Reading a Designed Interface: A Minibinder on the C-Terminal Helix of a DNA Repair Protein

The target was a methylated-DNA–protein-cysteine methyltransferase from the Terrabacteria group, an enzyme of the family that repairs alkylated DNA by moving the alkyl group onto one of its own cysteines. The binder was a 78-residue helical minibinder. Every structure, contact and binding effect described here was computed; nothing was made or measured.

Target sequence: MTKRWTVVDTPVGPLGLAVDDIGLCRVLFGAQDVPVEVDPLLDEVAEQLRAYFAGELIDFTVPVSIRRGSDFERAVWAELSRIPYGETHTYGEVARAVGEPDAARAVGMACNRNPVGVVVPCHRVVGAGGKLVGFGGGLPAKRHLLELEARVRMEHDWLA

Starting binder sequence: STFLELFVEFMDFREEAKRKGEPSERGREVQRRLKELLRSDDPEVQEHKAEAYEIVIWYYSSGERFRRELEELKRRLR

The site centered on a target helix running from L146 to W158, followed by the tail residues L159 and A160. Two target loops bordered it, one at G86, E87 and T88, the other at G129 and G130. In the starting design, binder helix 1 placed F10, M11 and R14 against the target's W158. Helix 2 set Q31 and K35 by L159. Helix 3 supplied most of the contacts, with Y53, V56, I57, W58, Y59, Y60 and S61, while R65 on helix 4 met G129. Each round below tested one or more mutations on the best design so far, called the baseline.

The first round combined I57H and Y60N, both on helix 3, and was predicted to impair binding severely. In the baseline, I57 packed on the target's T88, L146 and A150, while Y60 packed on E87, R153 and W158 and hydrogen-bonded to D157 and W158. The mutant complex could not be modelled reliably, so its contacts cannot be read. Asparagine lacks tyrosine's aromatic ring, which may have mattered. The baseline was unchanged.

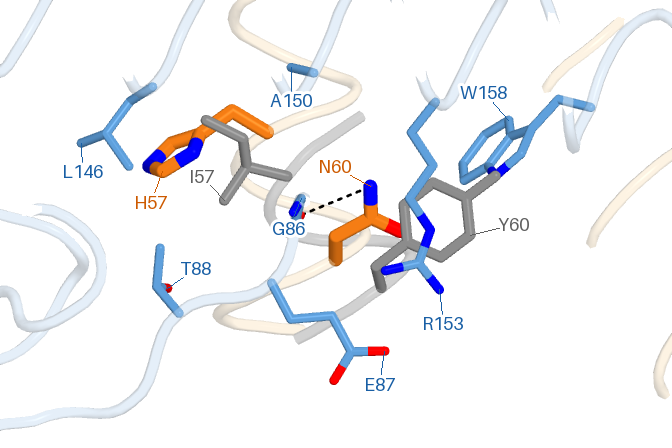
I57H and Y60N near target residues T88, L146, A150, R153 and W158, with old side chains gray, new ones orange and the target blue. Here and below, any dashes link polar atoms that lie close in one sampled model; the discussion ignores those that don't recur across predictions.

Next came R39F, Y53F and Y59R together, a set strongly disfavored by the calculation. R39 had no lasting target contact, Y53 lay on the target's E147, R151 and M154, and Y59 lay on W158. No trustworthy placement emerged for the variant. One possible reason is that Y59R exchanged an aromatic ring for a charged chain beside W158. The baseline stayed put.

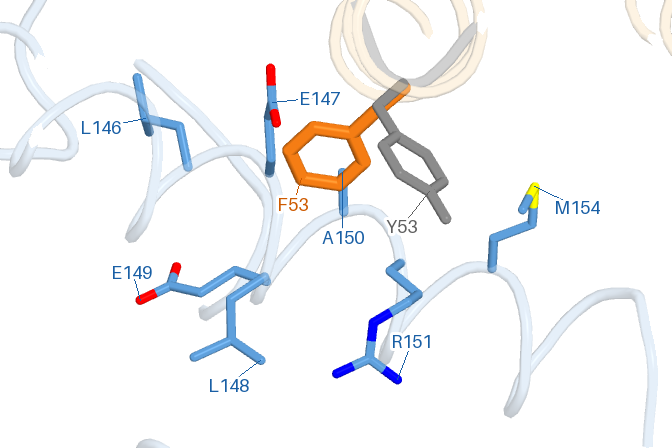
Y53F, laid onto the earlier design's pose, with target residues E147, A150, R151 and M154.

L34R, Y59H and Y60K were then tried as a set, which was expected to be a far weaker binder. L34 had only grazed the target's L159, whereas Y59 and Y60 both met W158. Again the model gave no dependable pose. Lysine cannot replace the ring of Y60, a plausible part of the loss, though the three mutations were not separated. The baseline was kept.

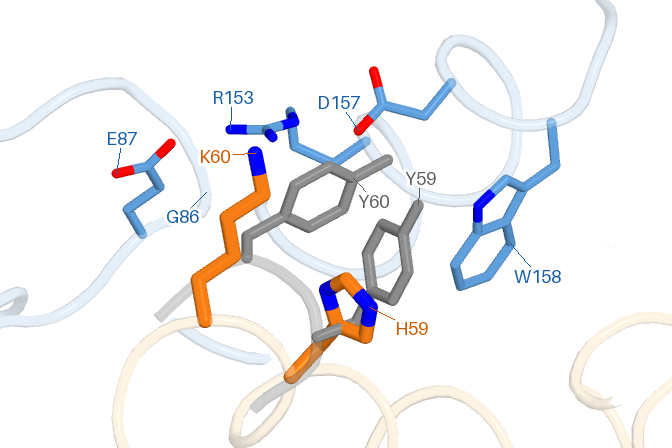
Y59H and Y60K beside target residues E87, R153, D157 and W158.

The following round paired A52V with W58N on helix 3, and was predicted to improve binding. A52 touched nothing on the target before or after, as V52. W58 had packed on G129 and G130; N58 made no steady contact. L38 gained packing on M154, but Y53 lost its packing there, Y60 its packing on W158, and R65 its hydrogen bond to the backbone of G129. These contacts do not explain the gain, and credit cannot be divided between the two mutations. The pair became the new baseline.

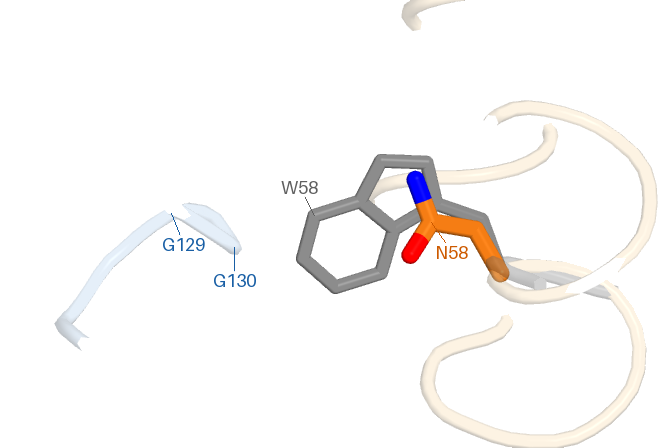
W58N beside target residues G129 and G130.

Q31K, on helix 2, was tested alone and was computed to be favorable. In the baseline, Q31 packed on the target's L159 and its side chain hydrogen-bonded to the backbone of L159 and A160. K31 kept the packing and the bond to A160 but gave up the one to L159. A160 ends the target chain shown, so lysine's positive charge may suit a negatively charged terminus. Q31K joined the baseline.

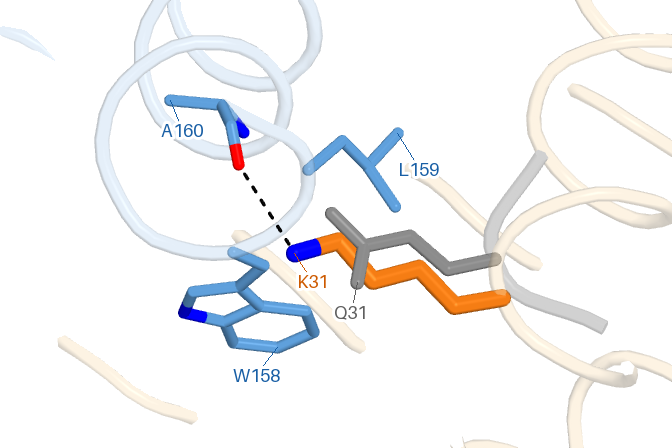
Q31K with target residues W158, L159 and A160.

M11T, a single mutation on helix 1, was predicted to weaken binding greatly. M11 had packed on the target's W158, and T11 scarcely reached it. Y60 gained packing on D157 and F66 on W158, while V56 lost A150. Threonine is shorter and more polar than methionine, which probably left the large tryptophan poorly covered. The baseline did not move.

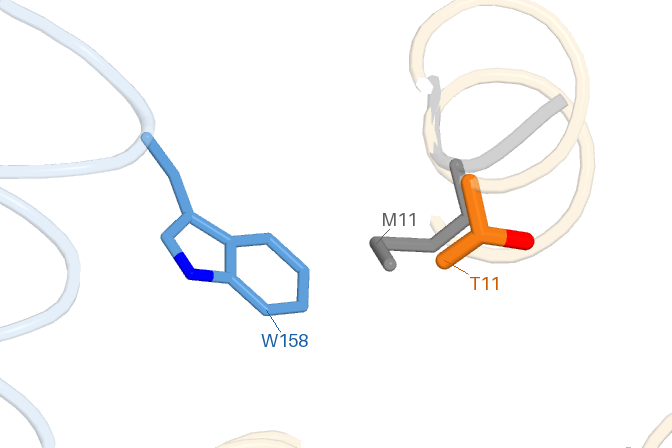
M11T beside target residue W158.

K35R and Y60S were combined next, and the pair was computed to be highly unfavorable. R35 kept the side-chain hydrogen bond to the backbone of L159 but lost its packing there. S60 lost every steady contact that Y60 had made with E87, R153, D157 and W158. Y53 did gain packing on M154 and a hydrogen bond to E155, but V56 lost M154, I57 lost G86, and S61 lost its bond to the backbone of T88. Serine is probably too small to do the work of tyrosine here. The baseline held.

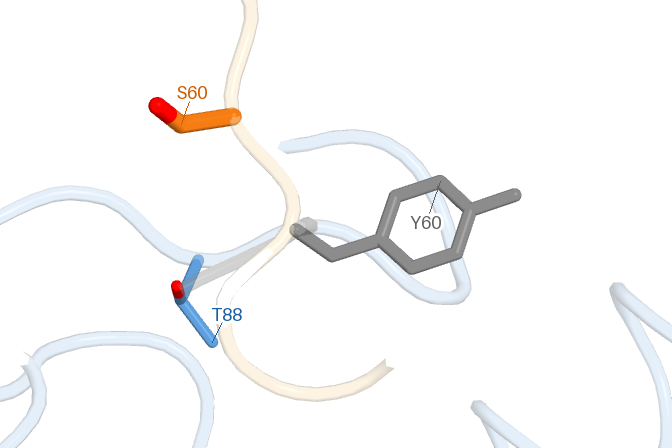
Y60S, with the old binder laid onto the new pose, near target residue T88.

Y53E and V56W, both on helix 3, were expected to make a much weaker binder. Y53 packed on the target's E147, A150 and R151, and V56 on A150, M154 and W158. The altered complex had no reliable pose. Glutamate brought a negative charge close to the target's own E147, a possible source of repulsion, but V56W could equally have been to blame. The baseline remained.

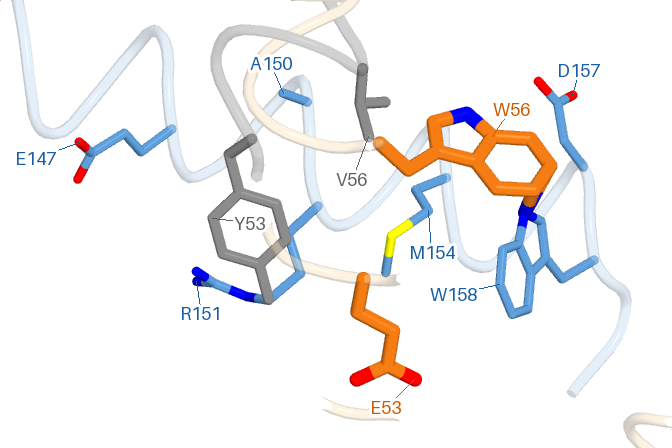
Y53E and V56W among target residues E147, A150, R151, M154 and W158.

K31I, A50Y and Y59Q formed the next set, which was predicted to impair binding severely. K31 held L159 and the backbone of A160, A50 lightly touched E147, and Y59 covered W158. The model could not settle on a position for the mutant. Isoleucine can offer neither lysine's charge nor its side-chain hydrogen bond, a likely cost at the tail. The baseline was retained.

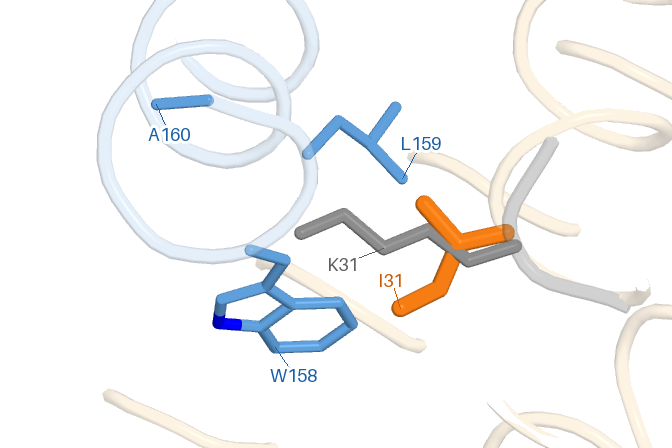
K31I, laid onto the earlier design's pose, with target residues W158, L159 and A160.

On helix 1, F7K and F10Y were made together and were strongly disfavored by the calculation. F7 packed on the target's M154 and W158, and F10 on W158 and L159. No convincing complex was obtained. F7K put a charge where a greasy ring had met largely nonpolar residues, which may explain part of the loss. The baseline was untouched.

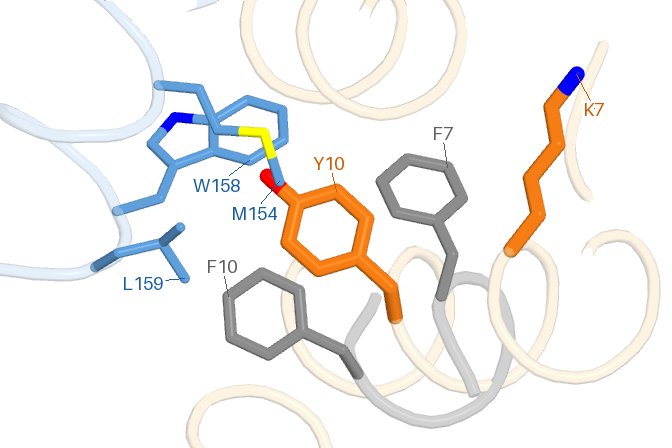
F7K and F10Y, laid onto the earlier design's pose, with target residues M154, W158 and L159.

A50G and I57R followed, and were predicted to leave binding about the same. G50 still only brushed E147. I57 had packed on G86, E87, T88 and L146; R57 kept T88 and L146. Arginine's long chain probably let it hold those two contacts despite its charge. With no clear gain, the baseline was not replaced.

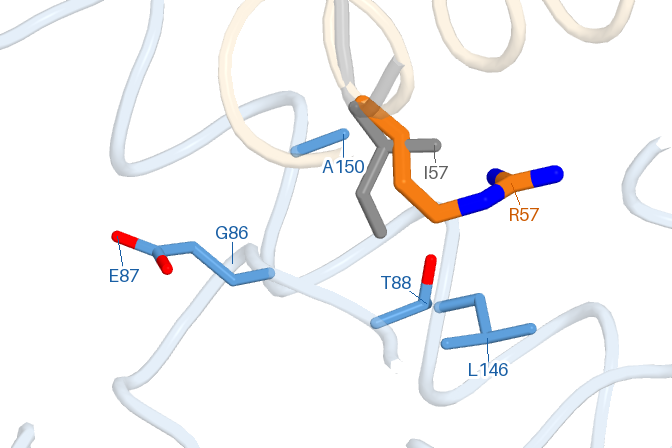
I57R near target residues G86, E87, T88, L146 and A150.

A50F, Y60H and R65Q were then combined, and the set was expected to be a far weaker binder. F50 gained packing on E147, and Q65 kept G129 but not G130. H60 still packed on E87 and R153 and hydrogen-bonded to R153, yet it lost W158 and D157. I57 exchanged G86 for A150, and V56 lost A150. Histidine's smaller ring may not span the site as tyrosine's does, though the other two mutations could also have contributed. The baseline stood.

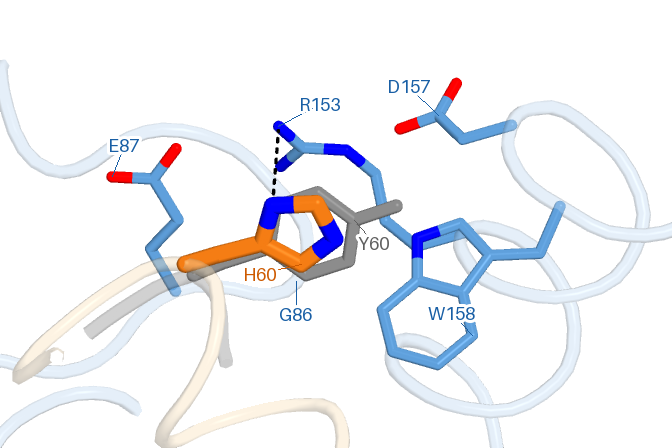
Y60H with target residues E87, R153, D157 and W158.

F7Y, on helix 1, was joined with Y53D, on helix 3, and together they were computed to be severely unfavorable. F7 had packed on M154 and W158, and Y53 on E147, A150 and R151. The mutant yielded no pose worth interpreting. Aspartate removed the aromatic surface of Y53 and set a negative charge near E147, a plausible handicap. The baseline persisted.

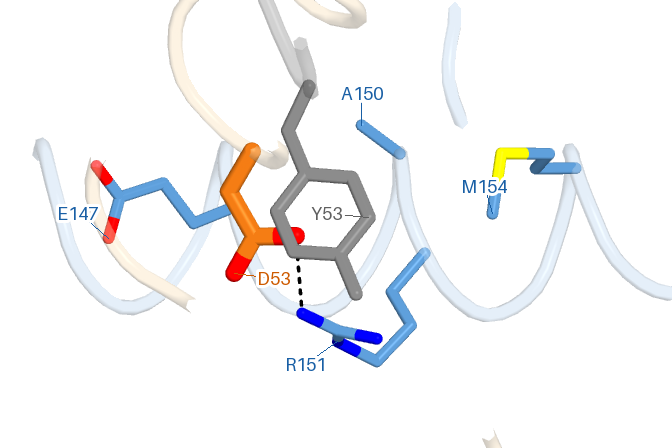
Y53D beside target residues E147, A150, R151 and M154.

I57V was tested alone and was predicted to weaken binding greatly. V57 kept only T88, losing G86, E87 and L146. S61 also lost its packing on T88 and one of its hydrogen bonds there, and R65 lost G130, while Y60 gained D157. Valine is one carbon shorter than isoleucine, so it probably reached too little of the target. The baseline was preserved.

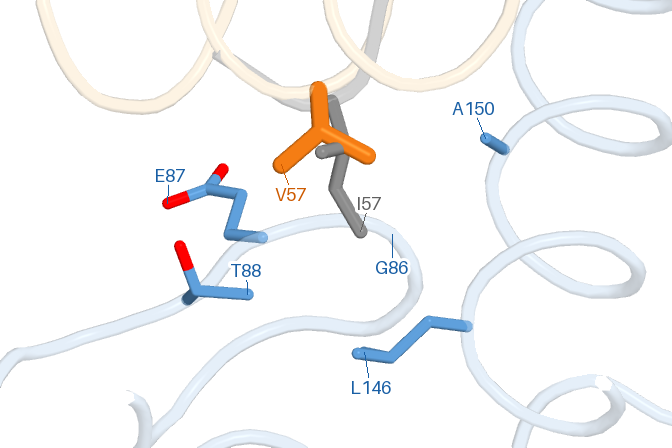
I57V near target residues G86, E87, T88, L146 and A150.

F10L and R65F made up the next pair, which the calculation strongly disfavored. L10 kept packing on W158 and L159, and F65 met A128 and G129 in place of G129 and G130. L34 gained L159 and I57 exchanged G86 for A150, but K31 lost its hydrogen bond to the backbone of A160. That lost bond may have contributed; the contacts offer no fuller explanation. The baseline survived.

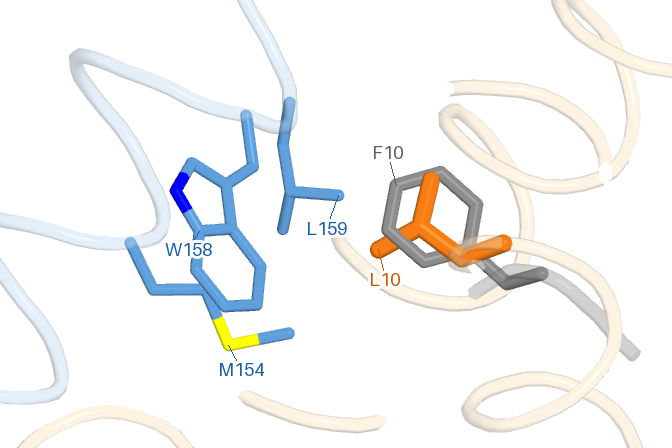
F10L with target residues M154, W158 and L159.

F7Y returned on helix 1, this time with R14Q, and the pair was predicted to impair binding severely. F7 packed on M154 and W158, and R14 on W158. No believable pose resulted. Tyrosine's added hydroxyl may sit poorly in so nonpolar a spot, but R14Q also removed a charge, and the two effects were not separated. The baseline carried on.

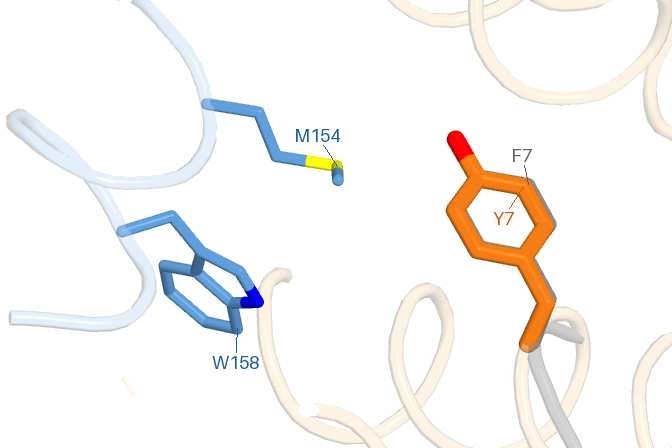
F7Y beside target residues M154 and W158.

A50G, I57R and R65L were then made together, and were predicted to strengthen binding. G50 and R57 behaved as they had in the earlier round that paired them, with R57 on T88 and L146. L65 packed on G129, giving up R65's contact with G130. Since A50G and I57R alone had left binding about the same, the comparison points to R65L, at least in their company. An uncharged, nonpolar side chain may suit the glycine loop better. This trio became the baseline.

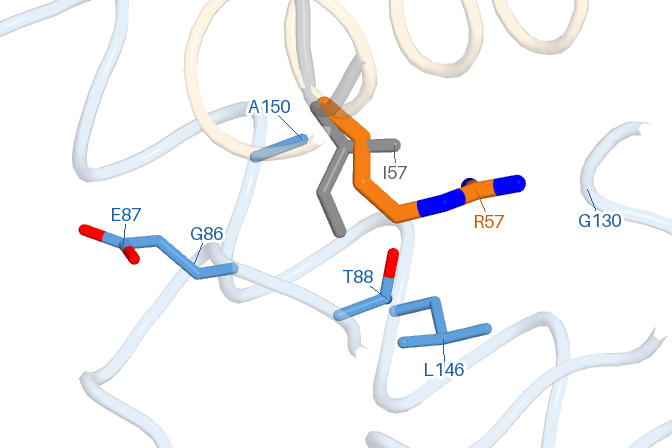
I57R near target residues G86, E87, T88, L146 and A150.

That last design was the best overall, and was expected to be a far stronger binder than the starting one. It carried Q31K, A50G, A52V, I57R, W58N and R65L.

Final binder sequence: STFLELFVEFMDFREEAKRKGEPSERGREVKRRLKELLRSDDPEVQEHKGEVYEIVRNYYSSGELFRRELEELKRRLR

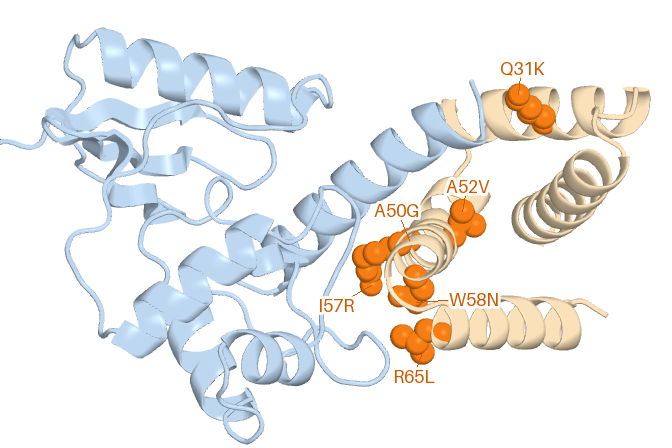
The whole final complex, with the target pale blue, the binder pale orange, and the side chains that differ from the start as orange spheres.

Taken together, the predictions favor a binder that covers the target's W158 with nonpolar and aromatic side chains. M11 has the clearest support, because M11T failed alone. F7, F10, Y59 and Y60 point the same way, but every replacement there was tested with companions. At Y60, asparagine, lysine, serine and histidine all appeared in strongly disfavored sets, so a large ring with a hydroxyl looks the safest choice. Y53 also seems best kept, with acids near E147 a particular risk. At the target's tail, the predictions favor lysine at position 31, with K35 retained beside it. Position 57 needs reach toward T88 and L146: arginine was tolerated alongside A50G, whereas the shorter valine was costly by itself. Near G129, leucine at position 65 looks better than arginine, while W58 could be given up for asparagine when A52V was also present, for reasons the contacts do not reveal. What to avoid, on this evidence, is shortening side chains that face W158 or T88, or placing charge in the nonpolar patch around M154 and W158.